The site on TscT, a type II toxin-antitoxin system toxin from Bacillales, posed a mixed chemical problem. Its helical surface put aspartates and lysines alongside threonines and aromatic rings, so a binder had to cover greasy side chains without burying charges that had no partner.

The target sequence: MNFEQRNILCDLEVIKDKLDDLFTTHVWHGDDVFKKHRLETREEHILYSASYLENRIQHEQHAELLRVYIEELDKLLTKFREEDKKETLSAPTKVTDNEDLKNINLLKG

The starting binder, a nanobody (VHH): QLQLVESGGGLVQAGGSMRLSCAASRNISRSYVGWHRQAPGKQRELVAKIGRAYIYYADSVKGRFTISRDNTKNTVYLQMNSLKVEDTAVYYCAAFDDSDRRRYWGQGTQVTVSS

Modelled complex:
């Protein structure tokens, strides 16, 4: 695994940490809002209704973060596969020299 | 079970500073940890939280409070500066236990800010 692939793995670990934090935030929000199986009293219904907009915003923010992190994962996985192709193309051949392989440095990006 | 013990609370004058500690019974170096508070007659509210990637502060404390962790002591701190009477509350730490995916709470520490 080359230096660029190692850097991509570090970036993947950062995305994993962000996903862990998002999951925990989502769970804690649910623990704070959905404390029991159903709302039973008038006061519970009033409290839930009063917080509806805030809870909807939280739900939408969690979904947007998930979308962004999935997009970041896709980009990093694509870069990792491209770096793996560069390693395959840069491998020396023992049968015949191929001058086209000398342009591998043009693939750095 | 994950056990959390808060300490460092007490009486302080408005404008003063105080540091709360949350000591854990096991390694929480990569755990999601939050500080909450509950004033008399009010619901418990989130004050600050520290995860693996992010730190969050409630708007009411942003710029005045700082959450941090010391992995060598298995402890999370809440540094509270420019304290106001409105900050008077019982402060609780909570941590997410990755092994069972549950939130655990400490017993709380009283912070009283006098004018």
């Amino acid at each position: 695994m080359n230096f660029e692939q190692r850097n991509i793995l570090c970036d993947l670990e950062v995305i994993k940490d962000k996903l862990d934090d998002l999951f925990t935030t989502h769970v804690w929000h649910g623990d704070d809002v959905f404390k029991k199986h159903r709302l039973e009293t008038r006061e519970e219904h009033i409290l839930y209704s009063a917080s509806y907009l805030e809870n909807r915003i939280q739900h939408e923010q969690h979904a947007e973060l998930l979308r962004v992190y999935i997009e970041e994962l896709d980009k990093l996985l694509t870069k990792f596969r491209e770096e793996d192709k560069k390693e395959t193309l840069s491998a020396p051949t023992k049968v015949t020299d191929n001058e086209d392989l000398k342009n591998i440095n043009l693939l750095k990006g | 079970q994950l056990q959390l013990v808060e300490s460092g609370g007490g009486l302080v004058q408005a404008g003063g500073s105080m540091r709360l500690s949350c000591a854990a019974s096991r390694n929480i170096s990569r755990s999601y940890v939050g500080w909450h508070r509950q004033a008399p007659g009010k619901q418990r509210e989130l004050v600050a939280k520290i995860g693996r990637a992010y730190i969050y502060y409630a708007d009411s404390v942003k710029g005045r409070f700082t959450i941090s962790r010391d992995n060598t002591k298995n402890t999370v701190y809440l540094q509270m500066n420019s304290l106001k009477v409105e900050d008077t509350a019982v402060y609780y730490c909570a941590a997410f236990d990755d092994s069972d995916r549950r939130r655990y709470w400490g017993q709380g520490t009283q912070v009283t800010v006098s004018s």

All the complexes here were modelled, and the binding outcomes were predicted from them rather than measured. Numbering is sequential along each chain, with no antibody scheme. Each trial was compared with the template, meaning the best design up to that point.

## Trial 1: A95W

A95W made predicted binding much weaker. In the binder's CDR3, A95 had only grazed the target's W28, and with tryptophan there no reliable complex emerged. The position probably lacked room for an indole, so alanine stayed.

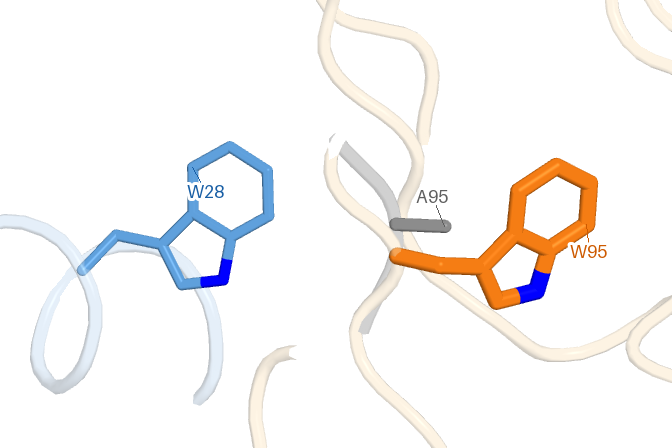
A95W near target W28, with the old side chain gray, the new one orange and target residues blue. Dashes in these pictures mark polar contacts in a single prediction; some don't hold up in repeat predictions, and the text doesn't count them.

## Trial 2: Y32L

What Y32L produced was weaker modelled binding. The CDR1 tyrosine had rested against target D21, T24 and W28 and hydrogen-bonded to T25. Leucine kept only the T24 and W28 packing, and binder F96 also lost touch with target F23. Losing a polar group beside polar target residues may have been the cost. The template was unchanged.

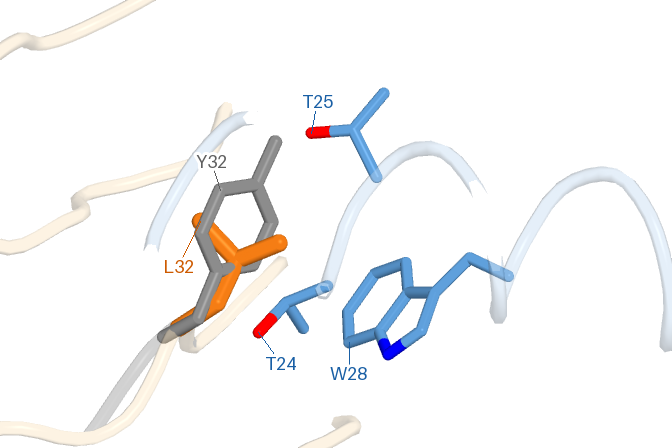
Y32L with target T24, T25 and W28, the old binder superimposed on the new pose.

## Trial 3: Y54R

The computed effect of Y54R was greatly reduced engagement. Y54, in CDR2, had made a backbone hydrogen bond to target D21 and another hydrogen bond to target Y69. The discarded arginine variant could not be placed with confidence, so repulsion from the target's nearby K18 was only a possible explanation.

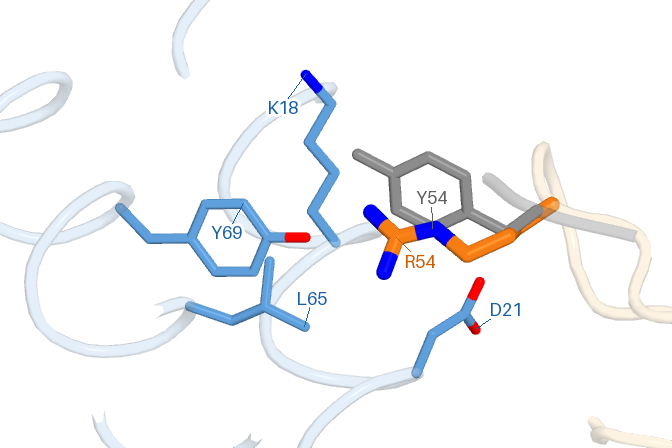
Y54R overlaid on the earlier pose, with target K18, D21, L65 and Y69.

## Trial 4: G34Y

With G34Y, binding dropped steeply in the model. This CDR1 glycine had sat at the very edge of target W28, and the variant had no dependable binding position. A ring where there had been no side chain plausibly took space that the target's tryptophan needed. Glycine was retained.

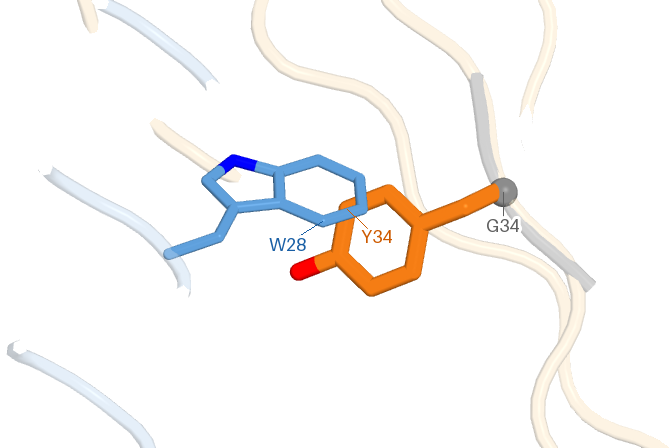
G34Y overlaid on the earlier pose, beside target W28.

## Trial 5: R52K/F96W

Carrying R52K/F96W, the binder was predicted to bind more readily, and it became the template. In CDR2, lysine reproduced what arginine had done on the target: packing against D17 and D20, a salt bridge to D20 and a backbone hydrogen bond to D21, still close to the like-charged K16.

In CDR3, W96 covered target T24, V27 and W28 as phenylalanine had, but gave up F23. The broader indole may have fitted that patch better, although the contacts did not explain the gain and neither mutation was tested alone.

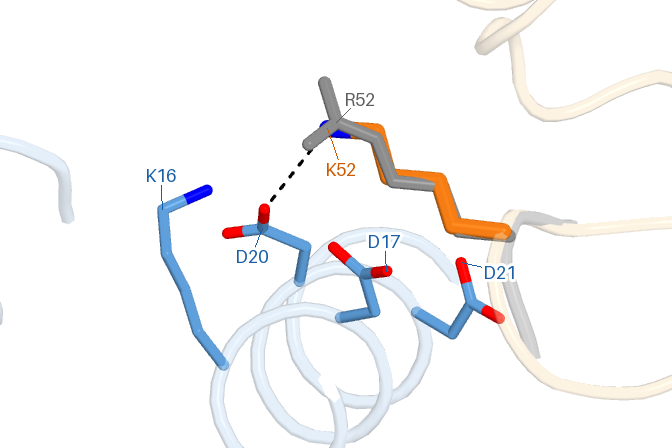
R52K among target K16, D17, D20 and D21.

## Trial 6: K49L/R103I

For K49L/R103I, predicted binding went far down, and no convincing complex remained. K49 in CDR2 had merely brushed target T25, whereas R103 in CDR3 had lain against target W28 and formed a salt bridge with D32. Stripping two positive charges from a binder facing an acidic site probably hurt, but their shares could not be separated. Both mutations were dropped.

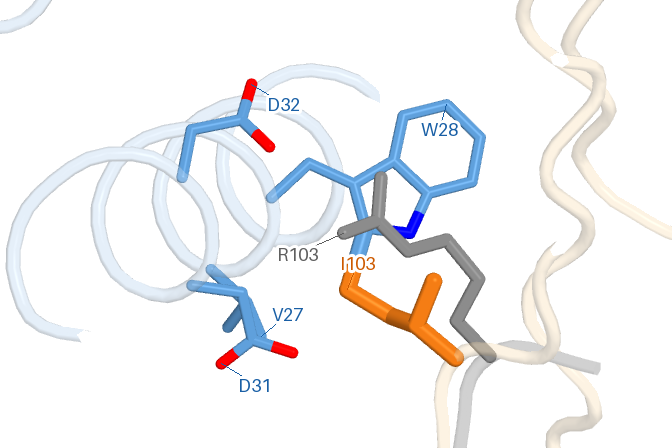
R103I with target V27, W28, D31 and D32.

## Trial 7: R101L

R101L made essentially no difference to predicted binding. Arginine and leucine alike only skimmed target F23 from this CDR3 position, which suggested a peripheral role. Binder W96 picked up a hydrogen bond to target T24 without evident benefit, and the template kept R101.

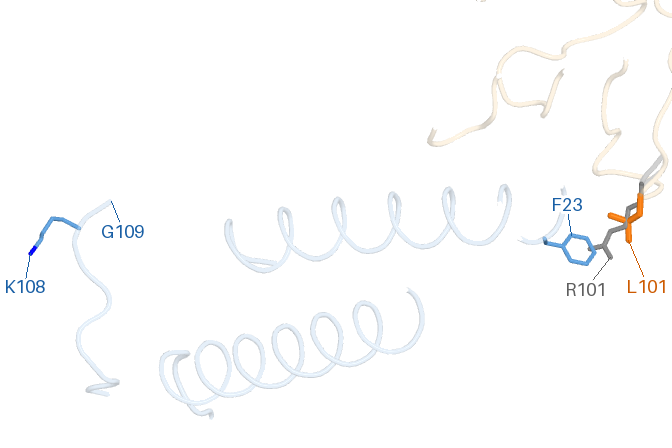
R101L with target F23, K108 and G109.

## Trial 8: K52R/W96L

What K52R/W96L yielded was far weaker computed binding, with no trustworthy pose, so it was set aside. Arginine at binder position 52 had already made the same contacts as lysine in the starting design. Suspicion therefore fell on L96, which offered much less surface than tryptophan for covering target T24, V27 and W28.

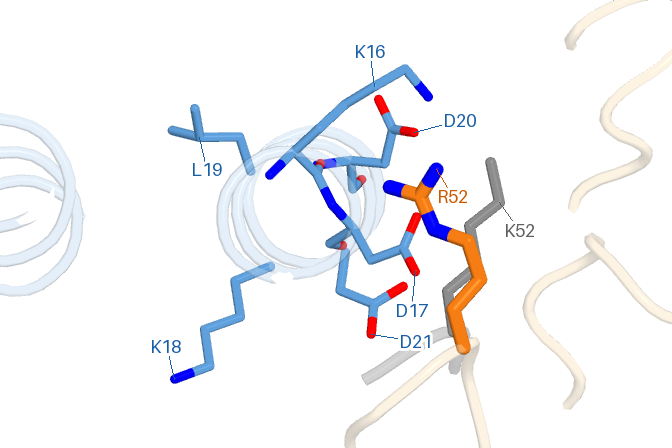
K52R overlaid on the earlier pose, with target K16 through D21.

## Trial 9: A94Y

The effect of A94Y on modelled engagement was a large reduction. The methyl group of A94, in CDR3, had packed directly against target W28. Tyrosine left the binder without a well-defined placement, most likely by overfilling a close fit, and was not kept.

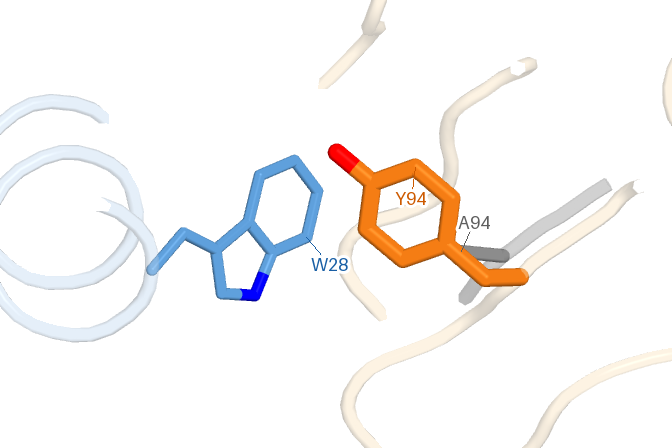
A94Y next to target W28.

## Trial 10: W96Q/R103K

With W96Q/R103K, binding fell sharply according to the model. Binder Q96 packed against target T24 and W28 and hydrogen-bonded to both, but lost V27. Binder K103 still touched target W28, while its salt bridge went to D31 instead of D32. The new polar contacts apparently could not replace the old arrangement, though either mutation could have been responsible. The template stood.

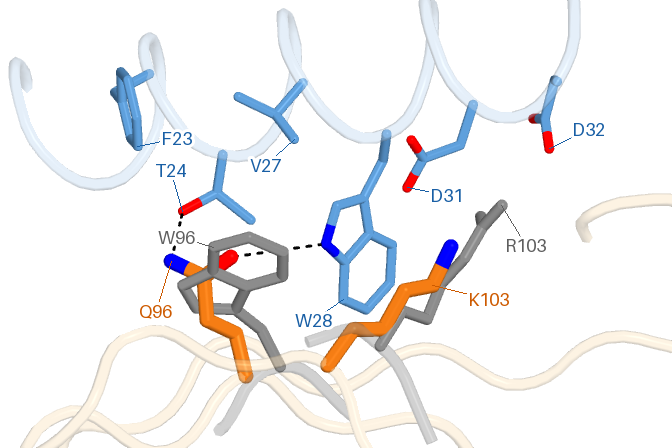
W96Q/R103K with target F23, T24, V27, W28, D31 and D32.

## Trial 11: W96Y

W96Y made predicted binding weaker, and tryptophan stayed. Tyrosine held on to target T24 and W28 but no longer reached V27. As a single mutation, it suggested that an aromatic ring alone was not enough, and that the indole's wider nonpolar face mattered.

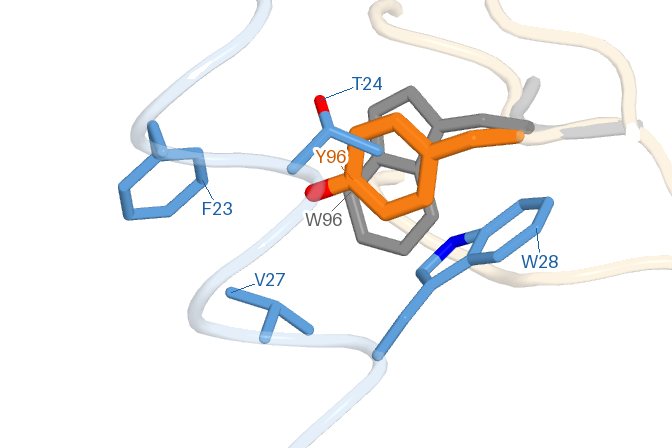
W96Y facing target F23, T24, V27 and W28.

## Trial 12: Y54H/R103G

Given Y54H/R103G, the binder was expected to bind far less readily, and its pose was uncertain. In the template, Y54 packed against target D21 and hydrogen-bonded to T25. Glycine at binder position 103 removed the side chain that had engaged target W28 and D32, a likely cost, though histidine may have contributed too. Neither was carried forward.

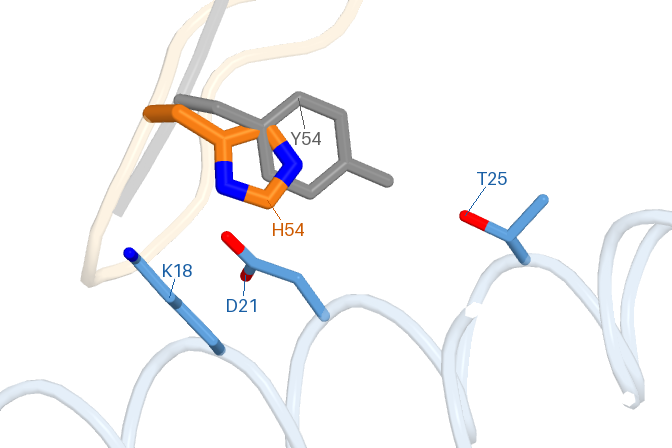
Y54H with target K18, D21 and T25.

## Trial 13: R30K/A94L

For R30K/A94L, computed binding went down heavily, leaving no credible pose and the template unchanged. R30 in CDR1 had formed a salt bridge with target D17, which lysine could in principle preserve. Leucine crowding target W28 seemed the likelier cause, in line with A94Y, but it was not isolated.

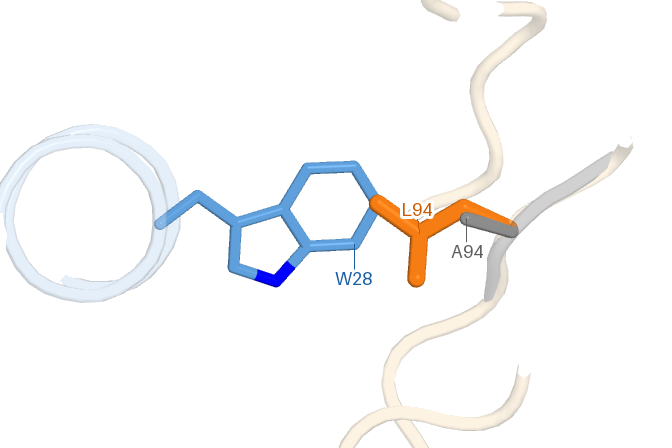
A94L overlaid on the earlier pose, near target W28.

## Trial 14: Y54T

What Y54T produced was tighter predicted binding, and a new template. Threonine gave up the tyrosine's hydrogen bond to target T25, but packed against K18 as well as D21 and made both backbone and side-chain hydrogen bonds to D21. A hydroxyl held close to the CDR2 backbone appeared to suit this aspartate better than a long side chain did.

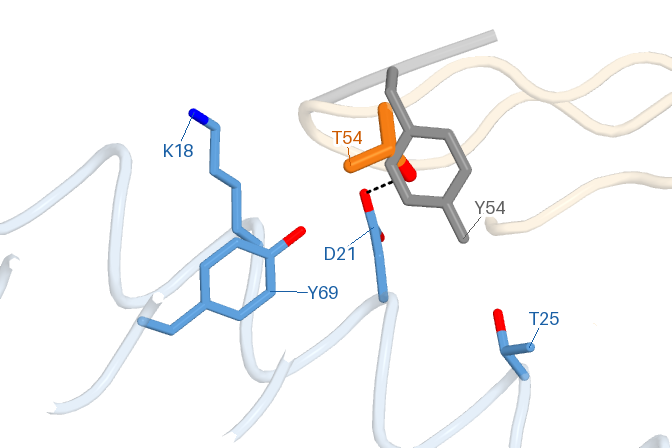
Y54T with target K18, D21, T25 and Y69.

## Trial 15: V33S/A94W

The predicted effect of V33S/A94W was much poorer engagement, without a reliable complex, and the pair was rejected. V33 in CDR1 had made only glancing contact with target W28, while binder A94 had sat against it. Bulk at position 94 was again the suspect, although serine might also have loosened the binder's own packing.

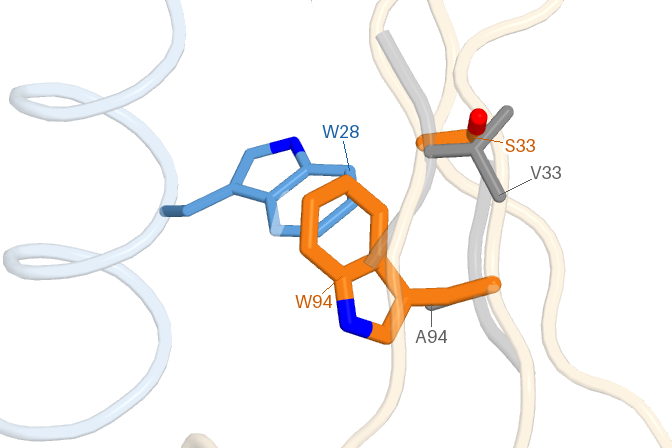
V33S/A94W overlaid on the earlier pose, with target W28.

## Trial 16: Y32Q

With Y32Q, binding rose in the model, and the mutation was kept. Glutamine preserved the packing against target D21, T24 and W28, and traded the contacts with T25 for a hydrogen bond to D21. Binder K49 gained hydrogen bonds to target T24 and the D21 backbone, plus packing against W28. Meanwhile, binder T54 and A94 stopped packing against target D21 and W28, respectively.

A slimmer side chain may have let K49 move in. Since leucine had fared worse than tyrosine, glutamine's hydrogen bonding probably mattered too.

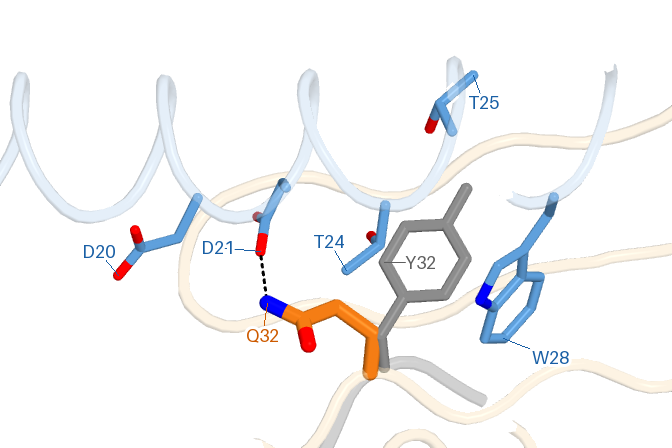
Y32Q with target D20, D21, T24, T25 and W28.

## What the predictions favored

The best design carried Y32Q/R52K/Y54T/F96W. Its interface was modelled with confidence, and its predicted binding was far better than that of the start.

Its sequence: QLQLVESGGGLVQAGGSMRLSCAASRNISRSQVGWHRQAPGKQRELVAKIGKATIYYADSVKGRFTISRDNTKNTVYLQMNSLKVEDTAVYYCAAWDDSDRRRYWGQGTQVTVSS

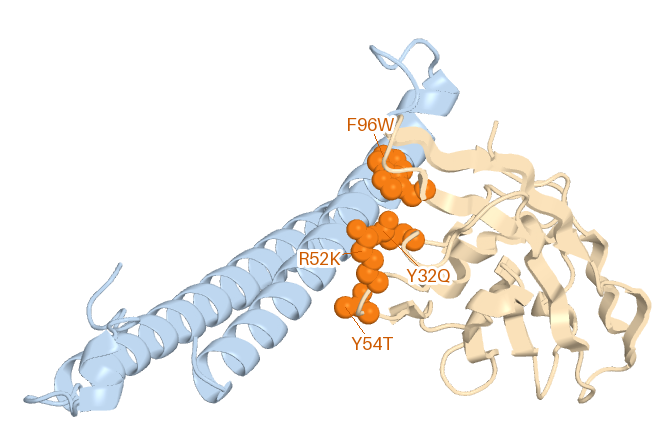
The whole final complex, target pale blue and binder pale orange, with side chains that differ from the start as orange spheres.

The predictions favored a binder that surrounded target W28, here with Q32, K49, W96, R103 and the framework residues H36 and L46. Position 96 did best as tryptophan, which also spanned target T24 and V27. Arginine at 103 paired with target D32, and every variant replacing it fared badly, though always alongside another mutation.

Along the target's acidic stretch, the preferred binder offered positive charges, R30 to target D17 and K52 to target D20. Neutral hydrogen-bond donors, Q32 and T54, met target D21, supported by the CDR2 backbone.

The models argued against bulk at binder positions 34, 94 and 95, where glycine or alanine seemed to leave room for target W28. They also disfavored leucine at 32, arginine at 54, and trading the indole at 96 for a smaller side chain.